Designing a minibinder for a Lachnospiraceae ferredoxin-type protein

The binder in this run covers a patch of helices and loops on a 4Fe-4S ferredoxin-type domain-containing protein from Lachnospiraceae. Methionine, leucine, phenylalanine and tyrosine side chains give this surface a greasy character, with charged residues alongside them.

Target sequence: MPEKIKLDGCVNCRACEMACSLHHTGKFGYKYSSISIGLAGDGVGVCFKEPFTCDTCEGEGENNFQCVKYCYRAKDALRVFIAAQGKGISAV

Starting minibinder, 88 residues: GKKARKFLKALLQGRISEENAPRRLLFFLDENKKSITAEEFLKELKSVIEEEGEISKKILISIFGGESAEEALEMVSNLAIAILGENQ

Here is the predicted structure of the unmutated complex.
């Protein structure tokens, strides 16, 4: 598991993981989430799981990241984190 | 409240398709986050589970993908606290 990036405001509710799993599989859970929430220094943070499976929420409509949509405590920080990975996504 | 009980009975009696149930739950929580507390929602959830018995537990597992009803209940509890608790 990669080292997590602290999310300012995050309280470890894991709604983002459940929303991401729902996007990929049609069911909640944490297993199929592309991201993982957990300890990051003295707070709570996020990382992309290995192997990388985030598809920028393809099929949910433009700019409709489900993890960000349901992150009520750290939405802006999560949005920035997710957007940063977009620079590495191939257009293929 | 009464909206929560009505929705939860529909969900836990299987009247909402398994395909649509997770998104309907998210929509319900988001739509009502300013009017329903996490405590109220979870109280009604437990009450409906007690009324509906084992079928409600199987439906929870189906929606949340947990290995047990206890794990599924923890997941829905975390979701409710996250969405509803912030606006109390």

At the start, binder helices 2, 4 and 5 converge on the target's Phe28, while the far ends of helices 2 and 5 reach the target's Tyr72. Each candidate applies a few script-chosen swaps to the current lead, meaning the best design so far. All structures and binding effects described here are computed, not measured.

1. Pro22Gln + Arg23Ala + Leu25Val, all in helix 2, is predicted to bind far worse. In the lead, Pro22 rests against target Leu22 and Phe28, Arg23 forms a salt bridge with target Glu60, and Leu25 grazes Phe28. Alanine cannot keep that bridge, which may contribute, but the candidate has no reliable bound structure to inspect.

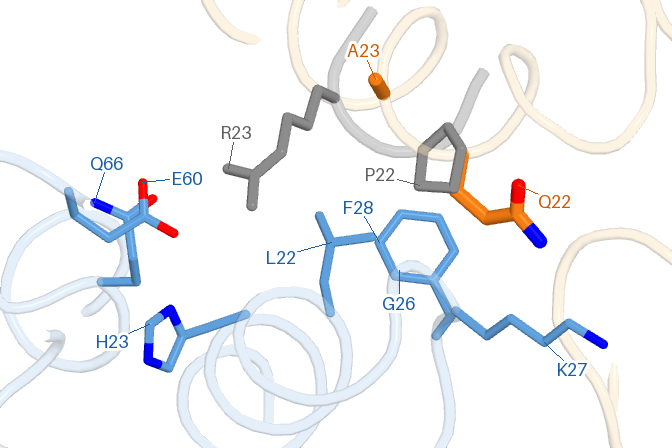
Pro22Gln and Arg23Ala near target Leu22, Phe28 and Glu60, with old side chains gray, new ones orange and target residues blue. In every panel, a dashed line is a polar contact in that particular model; only those that persist from model to model count as bonds in the text.

2. With Leu79Thr + Ile83Tyr in helix 5, predicted affinity falls sharply. Leu79 had nestled against target Ala15, Met18 and Phe28, and Ile83 against target Tyr72. The new arrangement is uncertain, but threonine plausibly offers too little greasy surface, and tyrosine may be too bulky.

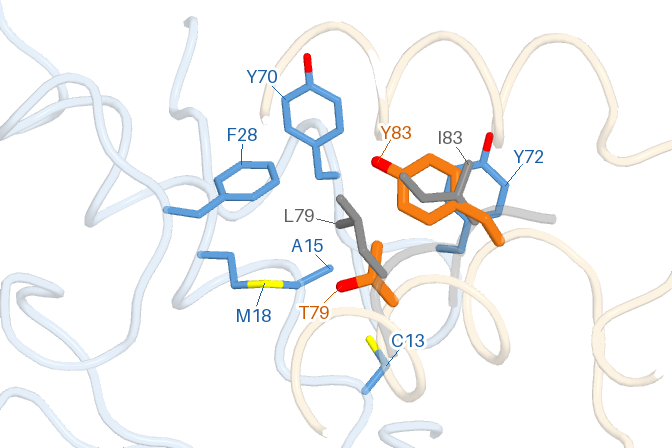
Leu79Thr and Ile83Tyr beside target Ala15, Met18, Phe28 and Tyr72.

3. Ile83Val + Glu86Gln, also in helix 5, leaves predicted affinity about the same. Valine keeps isoleucine's contact with target Tyr72, whereas Gln86 loses glutamate's contacts with target Tyr72 and Arg73. Binder Leu79 also slips off target Ala15. These contacts seem dispensable here, but nothing is gained and the lead stays.

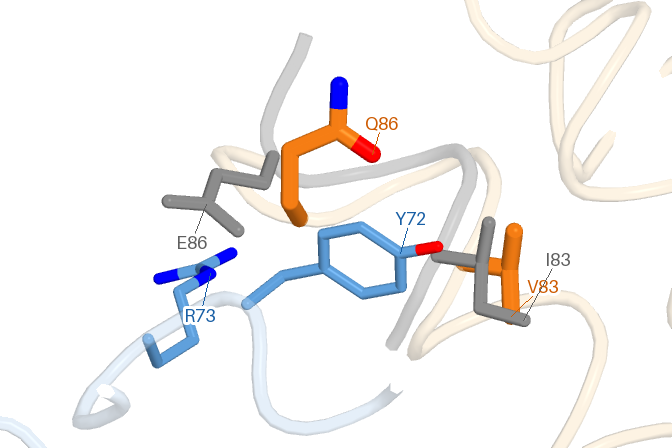
Ile83Val and Glu86Gln with target Tyr72 and Arg73.

4. Pro22Met + Arg23His + Asn78Tyr is predicted to bind much worse. Histidine is shorter than arginine and mostly neutral, so it is a poor partner for target Glu60. The other swaps add bulk, including in helix 5, where Asn78 only brushes target Cys13, Met18 and Tyr30. Crowding is a guess, since the candidate cannot be placed with confidence.

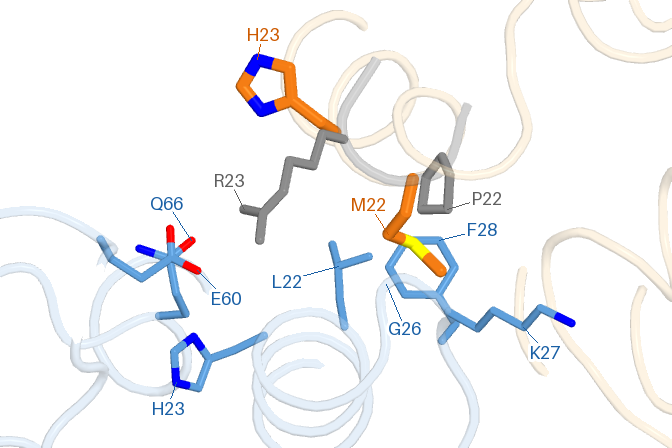
Pro22Met and Arg23His, laid onto the lead's pose, near target Leu22, Phe28 and Glu60.

5. Pro22Val + Lys33Arg + Asn78Ser brings a steep fall in predicted affinity. It changes the proline against target Leu22 and Phe28, a loop lysine against target Tyr72, and the lightly engaged asparagine. No dependable complex emerges, so the contacts cannot identify a culprit.

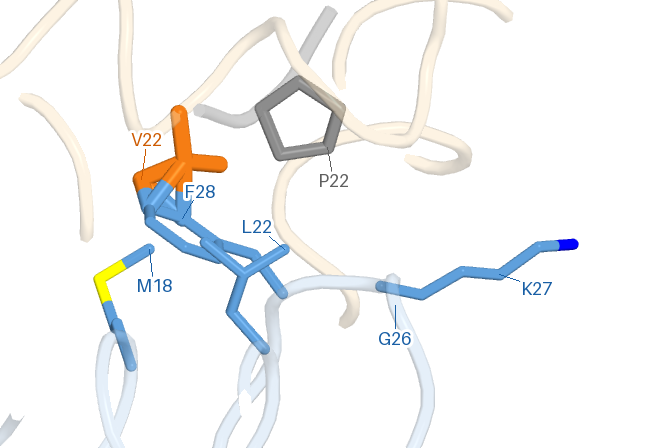
Pro22Val beside target Leu22, Lys27 and Phe28.

6. The candidate carrying Arg24Glu + Leu79Ile is predicted to bind worse. Arg24, in helix 2, has no lasting target contact, while Leu79 sits against target Met18 and Phe28. Isoleucine branches closer to the backbone and may fit less well, although the placement is unresolved and the charge reversal could also matter.

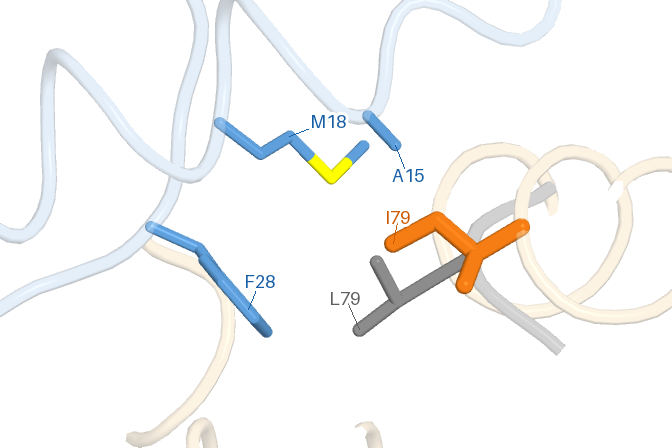
Leu79Ile with target Ala15, Met18 and Phe28.

7. Predicted affinity falls with Arg23Lys + Leu79Phe + Ile83Leu. These swaps preserve the positive charge that faced target Glu60 and the hydrophobic character that faced target Met18 and Tyr72. Even so, no convincing bound arrangement appears, suggesting that shape matters as well as chemical class.

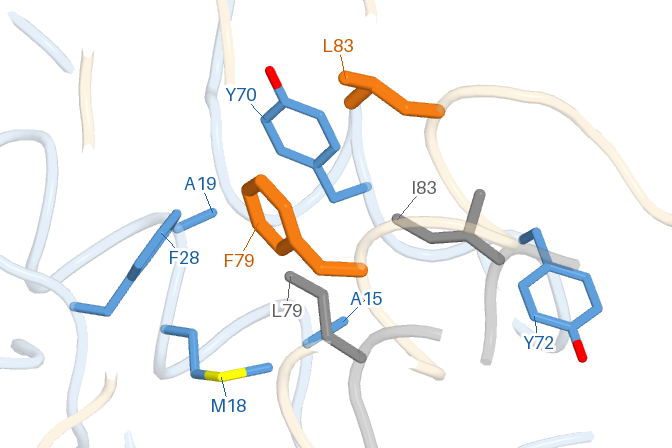
Leu79Phe and Ile83Leu near target Met18, Phe28, Tyr70 and Tyr72.

8. Leu25Gln + Leu79Ile is predicted to bind far worse. Both leucines lie by target Phe28 in the lead, Leu25 only just touching it, and their replacements cannot be located reliably. The loss exceeds that of candidate 6, which shares Leu79Ile, so a polar residue at binder position 25 may carry its own cost.

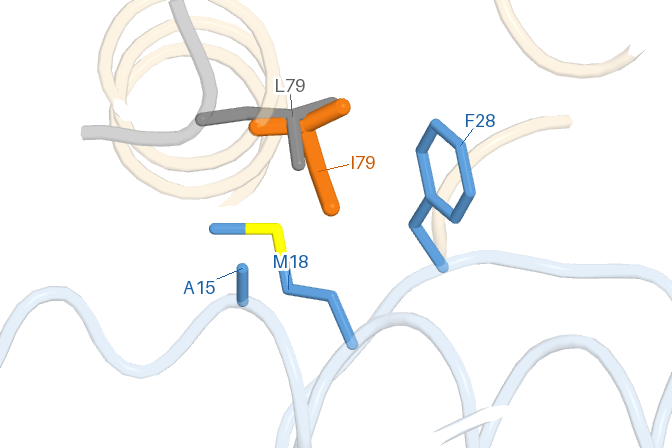
Leu79Ile beside target Ala15, Met18 and Phe28.

9. With Asn78Gln + Leu79Val, predicted affinity falls. Glutamine lengthens a side chain that hardly meets the target, while valine shortens one that reaches target Ala15, Met18 and Phe28. Lost hydrophobic packing is a reasonable inference, though there is no trustworthy structure to confirm it.

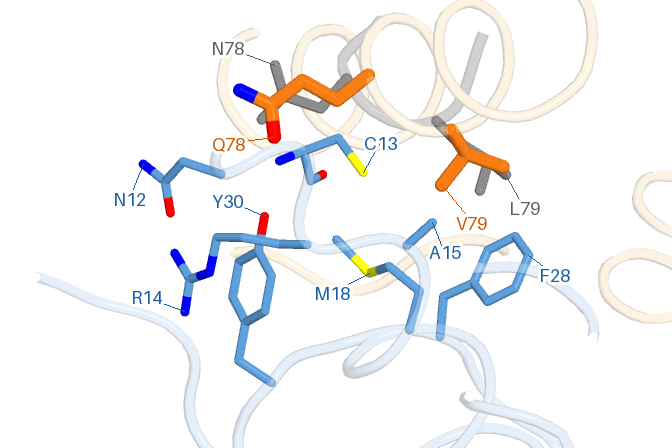
Asn78Gln and Leu79Val near target Cys13, Ala15, Met18, Phe28 and Tyr30.

10. Pro22Thr + Phe64Leu + Leu79Gln is predicted to bind much worse. All three original residues touch target Phe28, and Phe64, in helix 4, joins Leu79 against target Met18. Removing an aromatic ring and adding polar groups probably disrupts this cluster, though the new contacts are unknown. The starting design remains the lead.

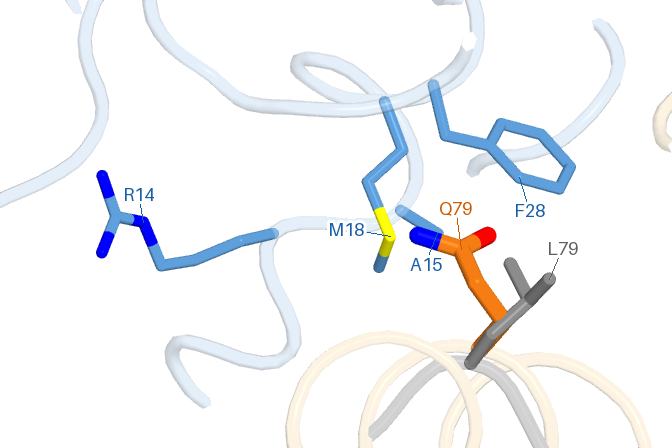
Leu79Gln, laid onto the lead's pose, with target Ala15, Met18 and Phe28.

11. Asn78His + Glu86Leu makes no appreciable difference to predicted affinity. Histidine skims target Cys13, Met18 and Tyr30 just as asparagine did, and Leu86 keeps contact with target Arg73 while leaving Tyr72. Both positions appear tolerant, but neither swap is kept.

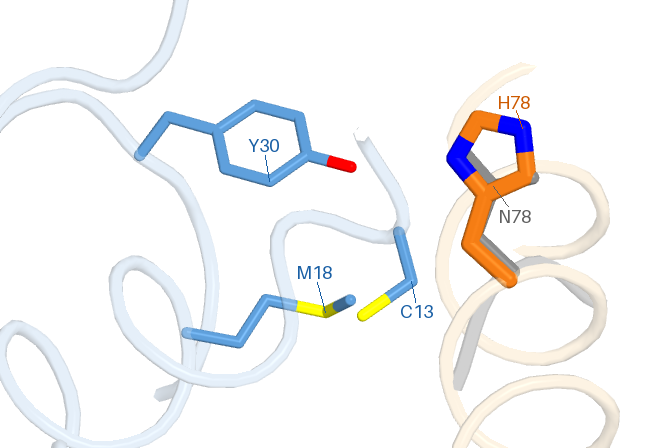
Asn78His beside target Cys13, Met18 and Tyr30.

12. Pro22Ala + Gly65Asn is predicted to bind far better. Ala22 stays against target Phe28 but gives up target Leu22. In a binder loop where glycine made no stable contact, Asn65 leans on target Lys27 and hydrogen bonds to the backbone of Phe28. Binder Ser62 gains a hydrogen bond to Lys27 and binder Leu25 settles against Phe28, while Leu79 leaves target Ala15. A closer fit around this target loop likely explains the gain, though neither swap is tested alone. This candidate becomes the current lead.

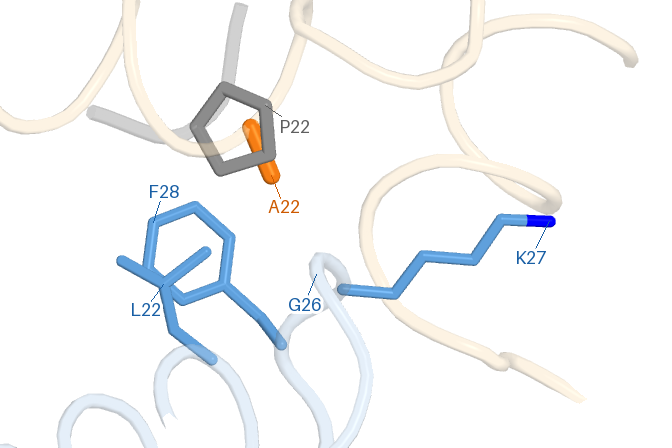
Pro22Ala with target Leu22, Gly26, Lys27 and Phe28.

13. Predicted affinity falls steeply with Phe64Leu + Ala82Glu + Ile83Thr. The binder loses the ring that lay against target Met18 and Phe28, and two nonpolar helix 5 residues become charged or polar. Any of these could hurt, and without a credible bound structure their effects remain unclear.

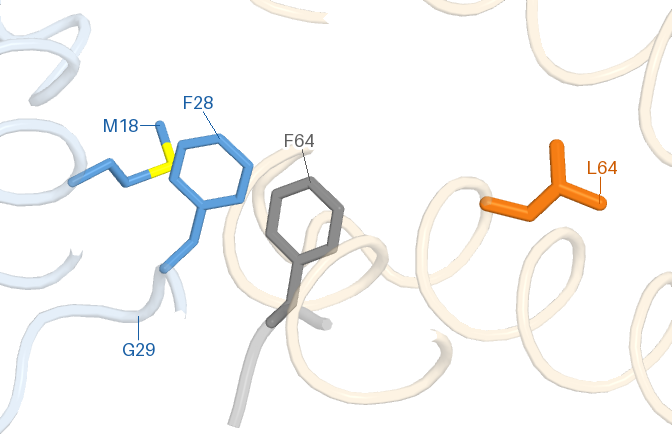
Phe64Leu, laid onto the lead's pose, near target Met18, Phe28 and Gly29.

14. Ile63Val + Leu79Ile is predicted to bind far worse. In helix 4, Val63 keeps the backbone hydrogen bond to target Phe28 but loses isoleucine's packing against it. Ile79 still touches target Met18 and Phe28 and even adds Ala15. The lost packing may matter, as may isoleucine's shape at position 79, which also features in two earlier losses. Both swaps are dropped.

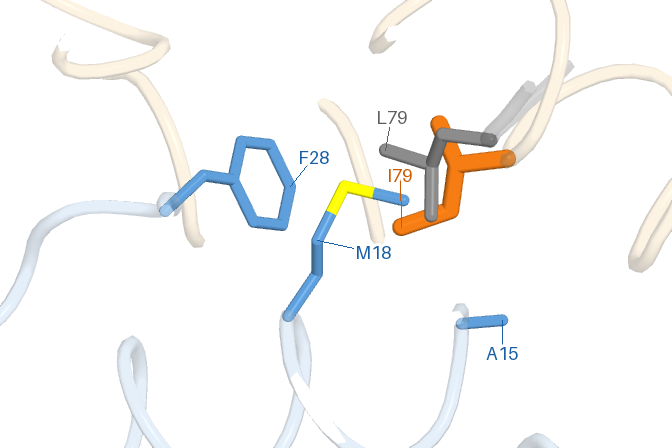
Leu79Ile near target Ala15, Met18 and Phe28.

15. With Ser62Asp + Glu86Gln, predicted affinity rises. In helix 4, Asp62 turns serine's hydrogen bond with target Lys27 into a salt bridge. Gln86 rests on target Tyr72, whereas Glu86 has no persistent contact in the current lead. Charge pairing is an appealing explanation, especially as candidate 3 carried Glu86Gln without benefit, but that was a different background. Both swaps join the lead.

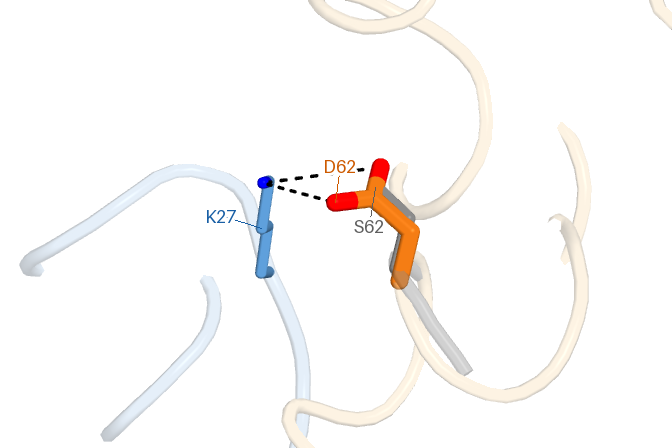
Ser62Asp beside target Lys27.

16. Asp30Glu + Ile83Val + Gly85Ser is predicted to bind better. In helix 2, Asp30 touches target Tyr70 in the lead, and the longer glutamate adds a hydrogen bond to it. In helix 5, Val83 keeps target Tyr70 but releases Tyr72, which now meets binder Ile81 and Ser85, the latter replacing an unengaged glycine. Binder Asn78 gains packing and a hydrogen bond to the backbone at target Cys13. These gains apparently outweigh contacts lost by binder Ala22, Leu25 and Leu26 with target Lys27, Phe28 and Leu22, respectively. All three swaps are kept and share the credit.

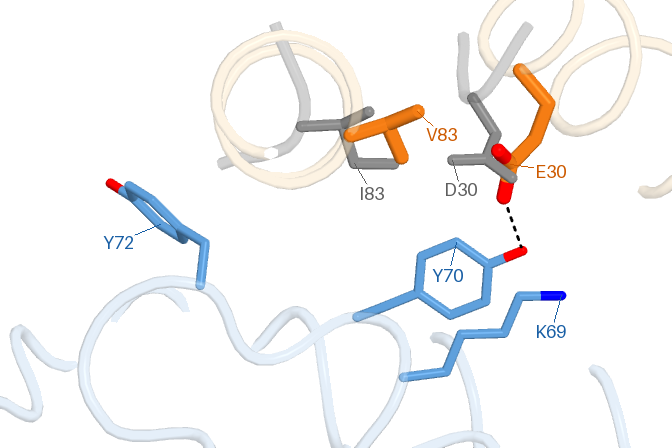
Asp30Glu and Ile83Val with target Lys69, Tyr70 and Tyr72.

The best design overall is candidate 16, which is predicted to bind far better than the start and has a confidently modelled interface. It carries Pro22Ala + Asp30Glu + Ser62Asp + Gly65Asn + Ile83Val + Gly85Ser + Glu86Gln.

Final sequence: GKKARKFLKALLQGRISEENAARRLLFFLEENKKSITAEEFLKELKSVIEEEGEISKKILIDIFNGESAEEALEMVSNLAIAVLSQNQ

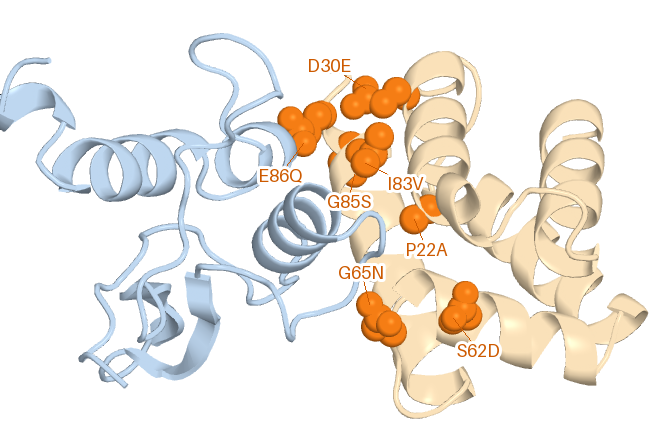
The final complex, with the target pale blue, the binder pale orange and side chains that differ from the start as orange spheres.

What does this target want from a binder? The predictions favor a closely fitted hydrophobic center around target Met18 and Phe28, supplied by binder Ile63, Phe64, Met75 and Leu79. Binder positions 63 and 64 also pair their backbones with target Phe28 and Gly29. At binder position 22, small alanine accompanies a large predicted gain, while glutamine, methionine, valine and threonine appear only in large losses.

Around that center, the predictions favor matched polar partners. Binder Glu18 and Asp62 offer negative charge to target Lys27, Asn65 bonds to the backbone of the same target loop, and Glu30 reaches target Tyr70. Along helix 5, modestly sized side chains at positions 81, 82, 83, 85 and 86 cover target Tyr70 and Tyr72.

Because swaps always come in groups, the cautions are inferences too. Every candidate replacing binder Arg23, Ile63, Phe64 or Leu79 is predicted to bind worse, even with similar side chains. The predictions favor leaving those residues alone, keeping polar groups out of the hydrophobic center, and seeking hydrogen bonds and salt bridges at its rim.